# Substitutions at an antibody interface with a Paenibacillus alvei transglycosylase

The surface covered by the binder had two parts. One was a helical face, where hydrophobic side chains lay among lysines. The other was a region of strands and loops that included the N-terminus and presented both acidic and hydrophobic residues. The target was a transglycosylase from Paenibacillus alvei, possibly a single domain of it, and the binder was an antibody Fv of 228 residues.

Target sequence: MNCTCNQCKHEFDIDVQSRVLFDDVEEMYFTCPKCSEHYRVTVSNTDIRKKIKQIQKATADGNVNRMKKLKKQVNKMVEDLKEEVKNHG

Starting design: VH: EVKLVESGGGLVQPGGSLKLSCAASGITFSDYSMSWVRQTPEKRLEWVAYINKDGSEKYYPDTVKGRFTISRDNAKNSLYLQMSSLRSEDTAMYYCARPFSILGFFYGMDVWGAGTTVTVSS VL: DIQMTQSPSSLSASLGGKVTITCKASQDISKYLAWYQHKPGKGPRLLIQYADKLYPDIPSRFTGSGSGRDYSFSISNLEPEDIAIYYCLQHFFLWTFGGGTQLEIK

Modelled complex:
Amino acid sequence: MNCTCNQCKHEFDIDVQSRVLFDDVEEMYFTCPKCSEHYRVTVSNTDIRKKIKQIQKATADGNVNRMKKLKKQVNKMVEDLKEEVKNHG
Amino acid sequence: EVKLVESGGGLVQPGGSLKLSCAASGITFSDYSMSWVRQTPEKRLEWVAYINKDGSEKYYPDTVKGRFTISRDNAKNSLYLQMSSLRSEDTAMYYCARPFSILGFFYGMDVWGAGTTVTVSS
Amino acid sequence: DIQMTQSPSSLSASLGGKVTITCKASQDISKYLAWYQHKPGKGPRLLIQYADKLYPDIPSRFTGSGSGRDYSFSISNLEPEDIAIYYCLQHFFLWTFGGGTQLEIK
């Protein structure tokens, strides 16, 4: 996927990377190759990653209603985790 | 420059088989998921196959499930579509395309080839 | 499966004008909707994804909006190069295209 850097306006194909922030919490992110500006895609913990596997199974099974419900749950869990990440010192 | 080139289209009889190829250049092919999309003579676009970067996940709509198989050879920067039990309604221009997908979420296809024509006719 | 109903199937407009195309999903797709331009002899071109996110190098005279089941796409300041078929695409549960809209410039 191609994007334009908000900071320096450089265009590039994103290269999504992962790192551990603390405990079981991981960040998926990419950086601008020109100015190194950091862009967070999402955060996850073990419970979120388990739900993502269930989304993949619902997709394979063609179960739209289950996939929709699981995506709503994951979105809520990610928002709650983002607040935890902010407060972690 | 990212470039996708399809080949292998042609004329085939109903019930026949055909294998399409897509050659990728200008990217690290093994880093990307891939898809096949077709345009029918009525100008409808239909997604027909998806494969993730290591080939561990493959998805198909019900219209082609069991008849079409997507595969890839990352060492050759190549994507394939094996079509079998072909029907007249499979007549279309077939495109390979690069989607973006992450953690079960799907996004648009931003790189497309120019297509290869498959005609299924007696 | 998620069905997409695109309207109109064809339209005609003057240079410098504005047109609007709509797509309605059979269920809530939470802004997971893209817009494509397709010209003969080429692959489709991604214009917009996630309802209103303009893809890089696409002119800002292309705009998208909507939520839930109802989505709109507009082209302002029409140019001769805009003659094409336009498609919406839901990307909430795999992919389903709308039926397409043929744009003519008179």

All structures and outcomes described here were computed from predicted complexes and their interfaces, and none was measured. Each step made a substitution in the working design, meaning the best design up to that point, and was compared with it. Residues are numbered sequentially along each chain, without an antibody numbering scheme.

## The light-chain loops

In step 1, light-chain Q27S was computed to be neutral. The glutamine, in CDR-L1, had only grazed target V64, N65 and K68, and the shorter serine kept a marginal contact with K68. This peripheral side chain apparently contributed little in the starting design, and the glutamine was retained.

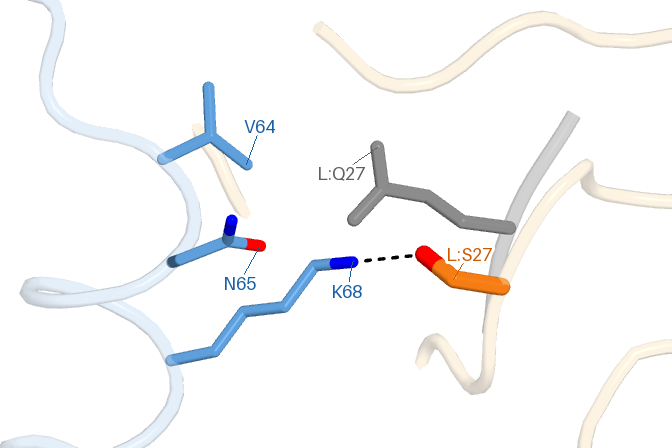
Light-chain Q27S is shown with the old side chain in gray, the new one in orange and target V64, N65 and K68 in blue. The close-ups each come from a single predicted structure, whose polar contacts are dashed; the discussion ignores those that don't recur across predictions.

Light-chain F93Y, in step 2, was about level with the working design by the score and was not adopted. The CDR-L3 phenylalanine lay against target T59, G62, N63, V64 and M67, where a short loop joins helical segments. Tyrosine kept all of these contacts except N63, which suggested that the shared ring did the packing and the hydroxyl added little.

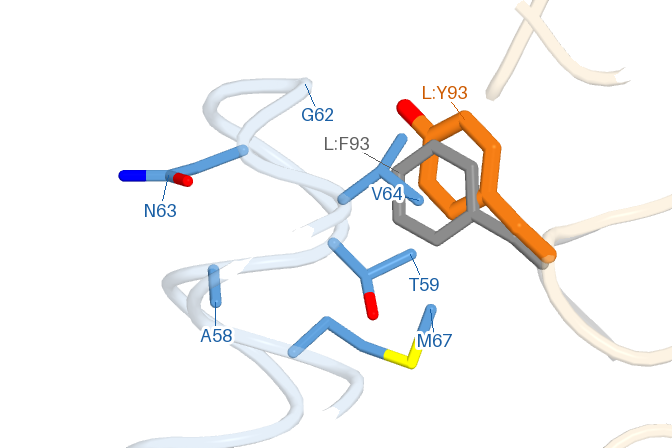
Light-chain F93Y is shown with target T59, G62, N63, V64 and M67.

Step 3 introduced light-chain F92W, which made no appreciable difference in silico. The phenylalanine, also in CDR-L3, had packed against target M67 and K68 while its backbone hydrogen-bonded to K71. Tryptophan kept that bond but moved its packing to K71, and light-chain D28 gained a salt bridge to target K72. The gains and losses may have cancelled, and the working design was unchanged.

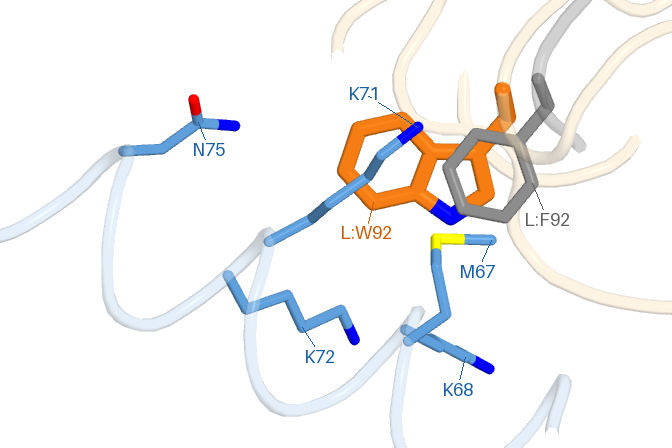
Light-chain F92W appears beside target M67, K68, K71, K72 and N75.

In step 4, light-chain Y55R was computed to be unfavorable and was discarded. The CDR-L2 tyrosine had rested on target N2 and hydrogen-bonded to its backbone. The arginine variant could not be placed reliably, so its contacts were unknown. A flexible, charged side chain was plausibly a poor replacement for a flat ring against this strand.

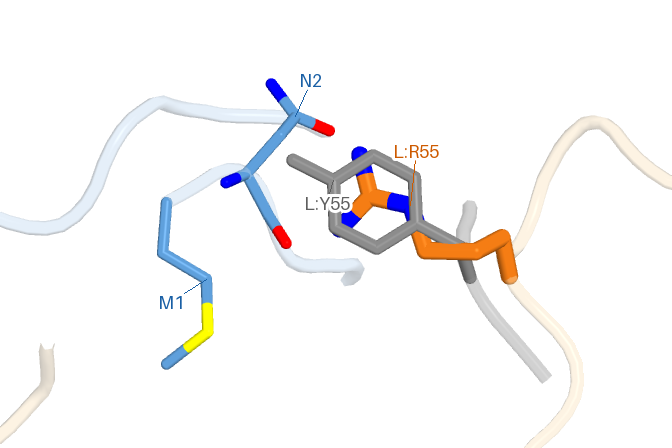
Light-chain Y55R is overlaid on the earlier design's pose, near target M1 and N2.

## CDR-H3 and CDR-L3

Heavy-chain F106E, in step 5, underperformed in silico and was not kept. The CDR-H3 phenylalanine had only brushed target T59, and the variant had no dependable binding geometry. So slight a contact did not explain the result, although the ring may have supported the loop in a way that a charged glutamate could not.

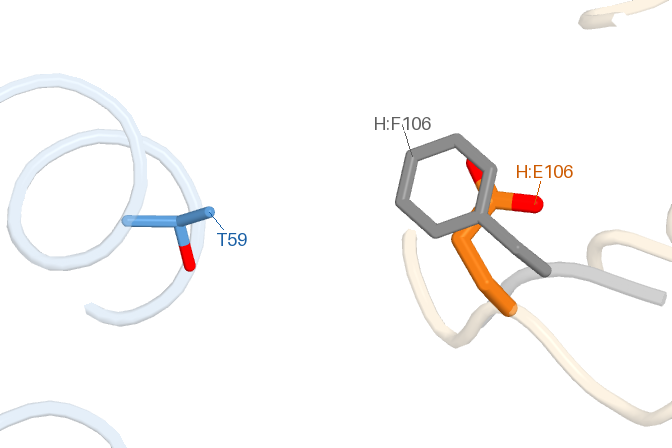
Heavy-chain F106E is shown next to target T59.

In step 6, heavy-chain G104P made the antibody less likely to bind, by the model. The glycine had lain just within reach of target I55, Q56 and K71, whereas the position of the proline variant was uncertain. Proline restricts the backbone and removes its amide hydrogen, and either effect could have disturbed this part of CDR-H3. The glycine stayed.

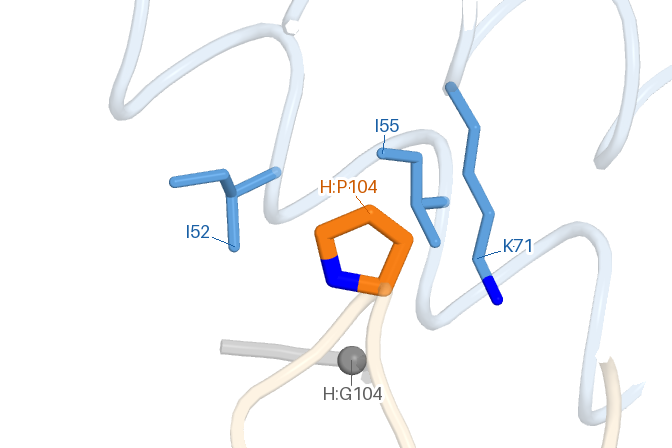
Heavy-chain G104P is superimposed on the earlier design's pose, with target I52, I55 and K71.

Step 7, heavy-chain R98L, was inferior by the score and was set aside. The arginine at the base of CDR-H3 had formed a salt bridge with target D13. No trustworthy complex was obtained for the variant, but leucine cannot pair with a carboxylate, so loss of the charge pair was a likely cause.

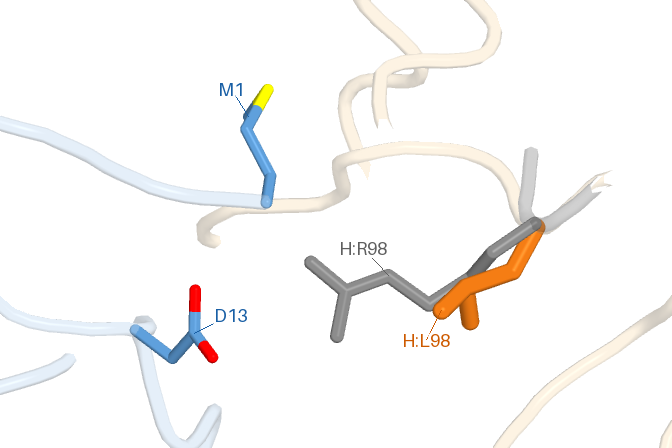
Heavy-chain R98L is laid onto the earlier design's pose beside target M1 and D13.

In step 8, light-chain F93D was computed to be strongly unfavorable and was rejected. It removed the ring that had covered target T59, G62, N63, V64 and M67, and the variant's placement was unresolved. Since tyrosine had been tolerated, the site appeared to suit a broad aromatic surface. A small carboxylate offers little packing and is costly to shield from water.

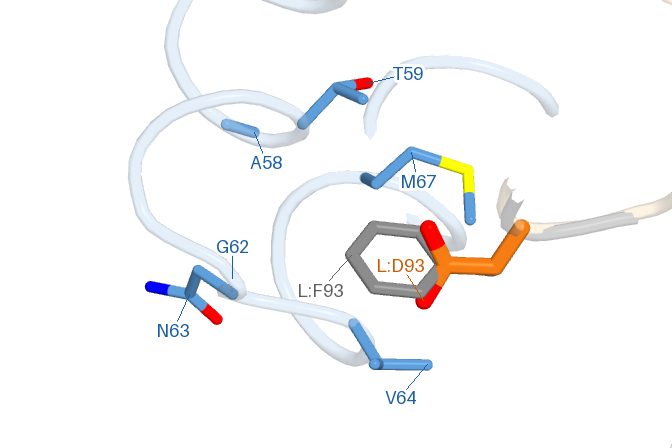
Light-chain F93D is overlaid on the earlier design's pose among target T59, G62, N63, V64 and M67.

Heavy-chain R98G underperformed the working design in silico in step 9. Glycine left no side chain to reach target D13, and the model again found no reliable arrangement. That both a hydrophobic residue and a minimal one fell short was consistent with a need for the arginine's positive charge, which was retained.

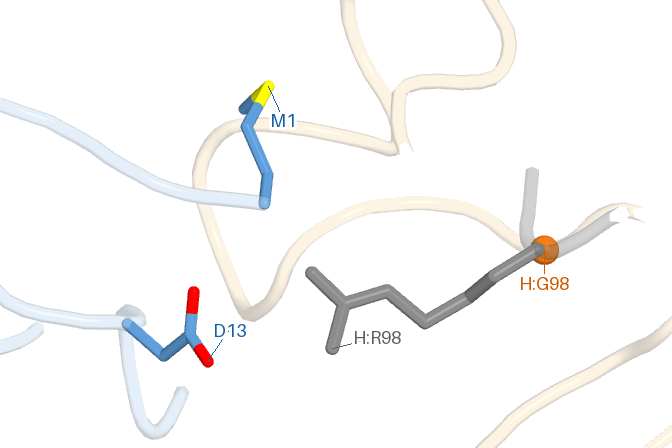
Heavy-chain R98G is superimposed on the earlier design's pose, with target M1 and D13.

Step 10 made the substitution heavy-chain F100L, which was inferior by the score and was dropped. The CDR-H3 phenylalanine had packed against target M1 and I14, while the leucine variant could not be positioned with confidence. Leucine is also hydrophobic, so the reach or flat shape of the ring probably mattered.

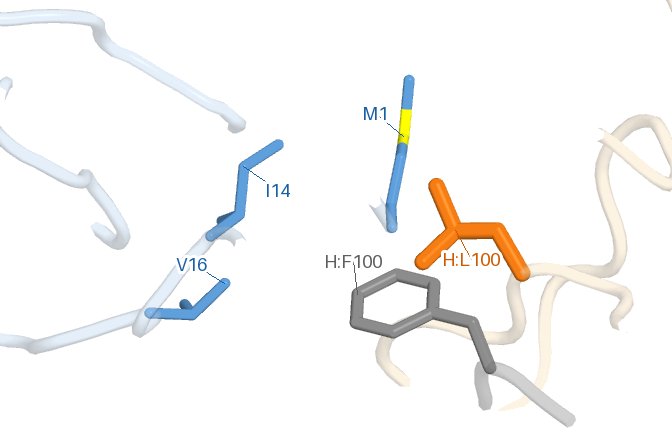
Heavy-chain F100L is shown with target M1, I14 and V16.

With heavy-chain I102P, in step 11, the antibody was far less likely to bind, by the model. The CDR-H3 isoleucine had sat on a hydrophobic patch formed by target V16 and M28, and no contacts could be assigned with confidence after the change. Proline may have both reduced this packing and distorted the loop. The starting sequence remained the working design.

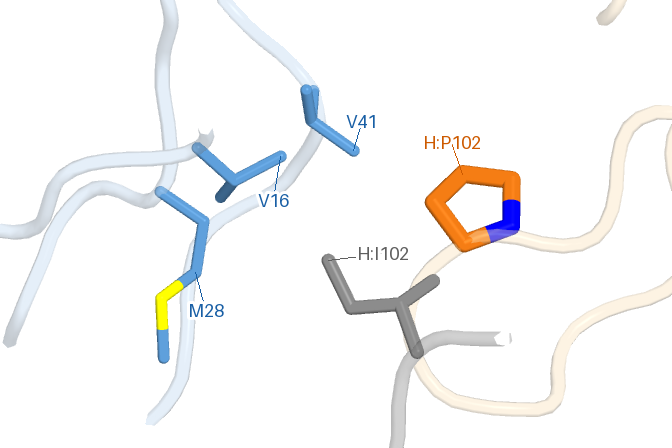
Heavy-chain I102P appears with target V16, M28 and V41.

## The helical face of the target

In step 12, light-chain F92L was computed to be favorable and entered the working design. Leucine preserved the packing against target M67 and K68 and the backbone hydrogen bond to K71, so a ring was apparently dispensable here.

The differences lay elsewhere. Light-chain Q27 gained a hydrogen bond to target K68, heavy-chain Y32 gained one to the backbone of target I14, and heavy-chain I102 came to pack against target V41. The smaller side chain may have let the Fv settle differently, although its own contacts did not explain the gain.

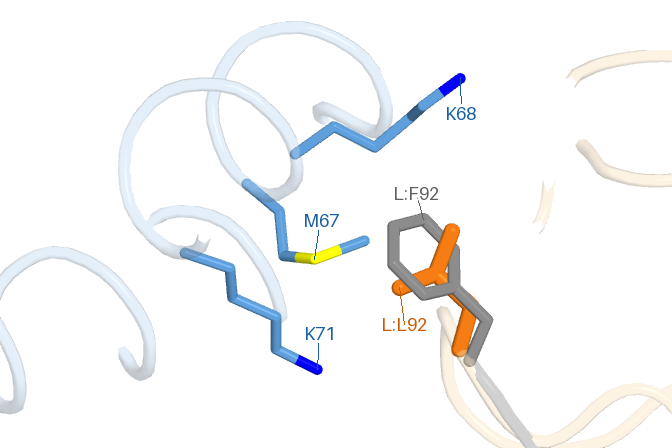
Light-chain F92L is shown against target M67, K68 and K71.

Heavy-chain Y59N, in step 13, was far inferior to the new working design by the score and was discarded. The CDR-H2 tyrosine had packed against target T59 and A60, which asparagine scarcely reached. Heavy-chain E57 also lost its hydrogen bond and packing with target Q56, and light-chain I2 lost its packing against target V64. The ring thus seemed to steady a wider stretch of the interface than it touched.

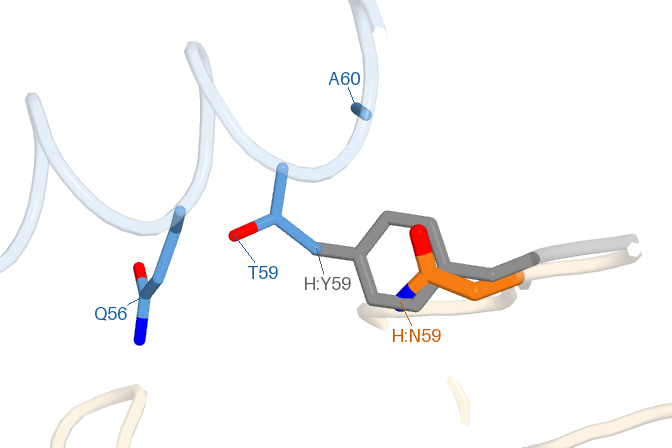
Heavy-chain Y59N is shown beside target Q56, T59 and A60.

In step 14, heavy-chain F105W outperformed the working design in silico and was carried forward with light-chain F92L. By this stage the CDR-H3 phenylalanine lay against target K71, V74 and N75. Tryptophan kept K71 and V74 and exchanged the polar N75 for I55, suggesting that the larger indole better spanned the nonpolar surface of the helices.

Nearby contacts also shifted. Heavy-chain F106 gained packing against target T59, and heavy-chain I102 moved from target V41 to V16. Heavy-chain Y32 lost its bond to the target I14 backbone, and heavy-chain F100 lost its packing against target V16.

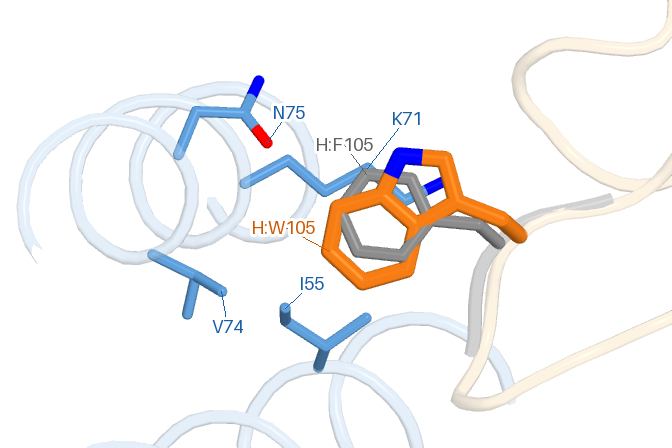
Heavy-chain F105W appears among target I55, K71, V74 and N75.

## The N-terminal region and strands of the target

Step 15, heavy-chain F100M, was computed to be strongly unfavorable and was not adopted. In the working design the phenylalanine packed against target M1, whereas the methionine variant yielded no credible docked structure. As with leucine earlier, hydrophobic character alone seemed insufficient, and a flexible chain may have lacked the support given by a rigid ring.

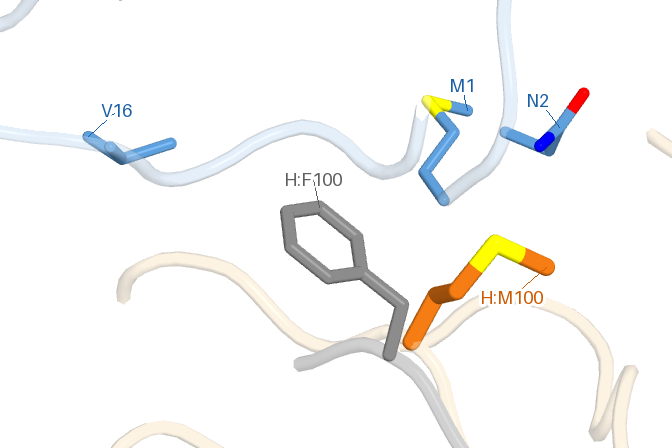
Heavy-chain F100M is shown near target M1, N2 and V16.

In step 16, heavy-chain D31S made the antibody more likely to bind, by the model, and was added to the working design. The CDR-H1 aspartate had made no persistent contact with the target, but serine hydrogen-bonded to target D15. The adjacent heavy-chain Y32 gained hydrogen bonds to the backbones of target M1 and I14, and heavy-chain F100 regained target V16. Replacing a carboxylate with a small hydrogen-bond donor probably relieved repulsion from this acidic region and let the loop approach.

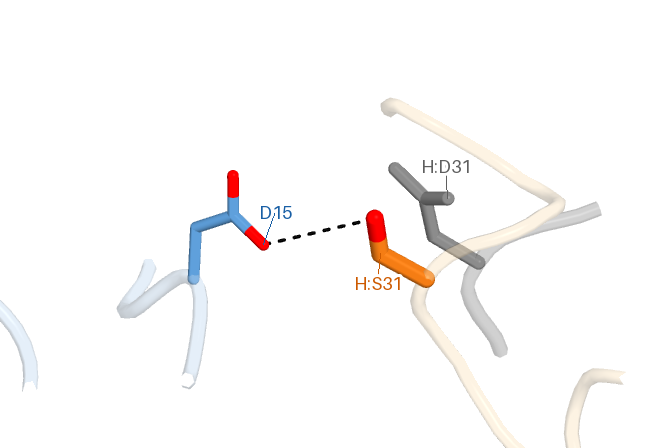
Heavy-chain D31S is shown with target D15.

Heavy-chain I102S, in step 17, underperformed by a wide margin in silico and was rejected. Isoleucine was by then packed against target M28 and V41, while serine made only a glancing contact with M28. Light-chain F93 also lost its packing against target N63. Together with the proline result, this suggested that the patch called for a sizeable nonpolar side chain projecting from the loop.

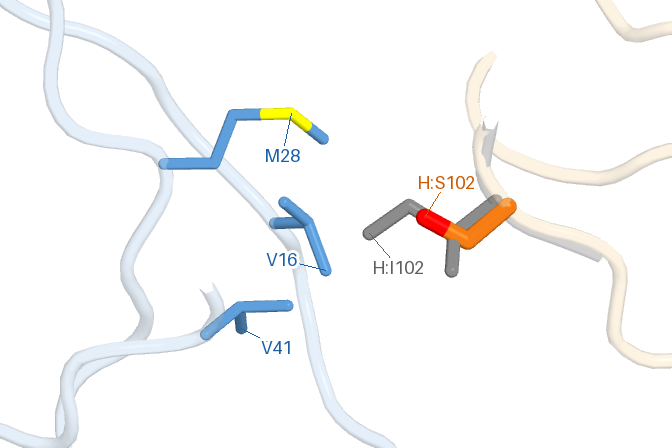
Heavy-chain I102S appears beside target V16, M28 and V41.

Step 18 repeated heavy-chain F100L in the updated working design, where it was far inferior by the score and was again dropped. Phenylalanine had packed against target M1, I14 and V16, but leucine held no consistent contact. Heavy-chain Y32 lost its bond to the target M1 backbone, and heavy-chain I102 lost its packing against target M28. Heavy-chain D110 no longer lay close to the like-charged target D13, but any relief was evidently too small to compensate. The ring appeared to anchor this side of the interface.

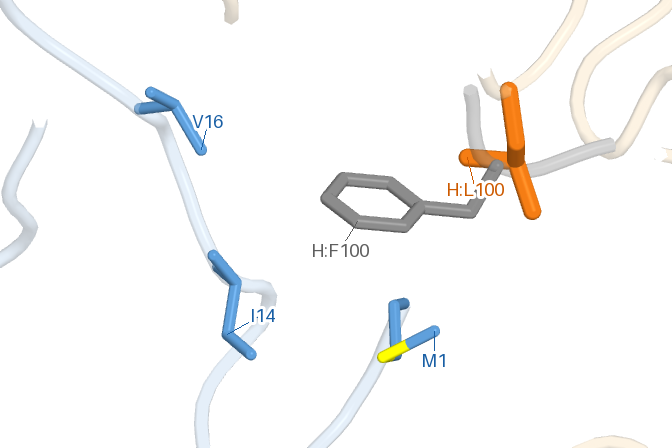
Heavy-chain F100L is drawn with target M1, I14 and V16.

## The interface as a whole

The best design overall was the one reached in step 16, light-chain F92L + heavy-chain F105W + heavy-chain D31S. It was far superior to the starting design by the score, and its interface was predicted with confidence.

Final design: VH: EVKLVESGGGLVQPGGSLKLSCAASGITFSSYSMSWVRQTPEKRLEWVAYINKDGSEKYYPDTVKGRFTISRDNAKNSLYLQMSSLRSEDTAMYYCARPFSILGWFYGMDVWGAGTTVTVSS VL: DIQMTQSPSSLSASLGGKVTITCKASQDISKYLAWYQHKPGKGPRLLIQYADKLYPDIPSRFTGSGSGRDYSFSISNLEPEDIAIYYCLQHLFLWTFGGGTQLEIK

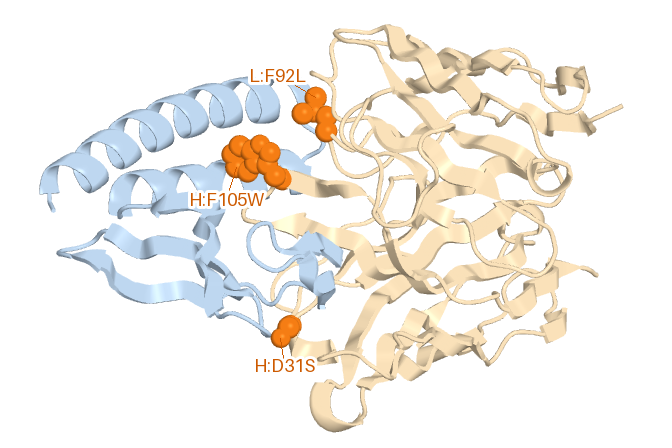
The whole final complex is shown with the target in pale blue, the binder in pale orange and the side chains that differ from the start as orange spheres.

Against the target's N-terminal region and strands, the predictions favored phenylalanine at heavy-chain position 100 and a bulky hydrophobic residue, isoleucine, at heavy-chain position 102. The acidic residues there were best met by heavy-chain R98 opposite target D13 and by a small neutral donor, heavy-chain S31, opposite target D15. Light-chain Y55 was preferred to arginine beside target N2. Like charges remained between heavy-chain D110 and target D13 and between light-chain D57 and target E11, but neither binder position was varied.

On the helical face, the predictions favored aromatic rings at heavy-chain position 59 and light-chain position 93, and the larger tryptophan at heavy-chain position 105. Size was not favored everywhere, since leucine was preferred at light-chain position 92. The changes to avoid, by the model, were proline at heavy-chain position 102 or 104, acidic residues in place of light-chain F93 or heavy-chain F106, small polar residues in place of heavy-chain Y59 or I102, and loss of either the charge of heavy-chain R98 or the ring of heavy-chain F100.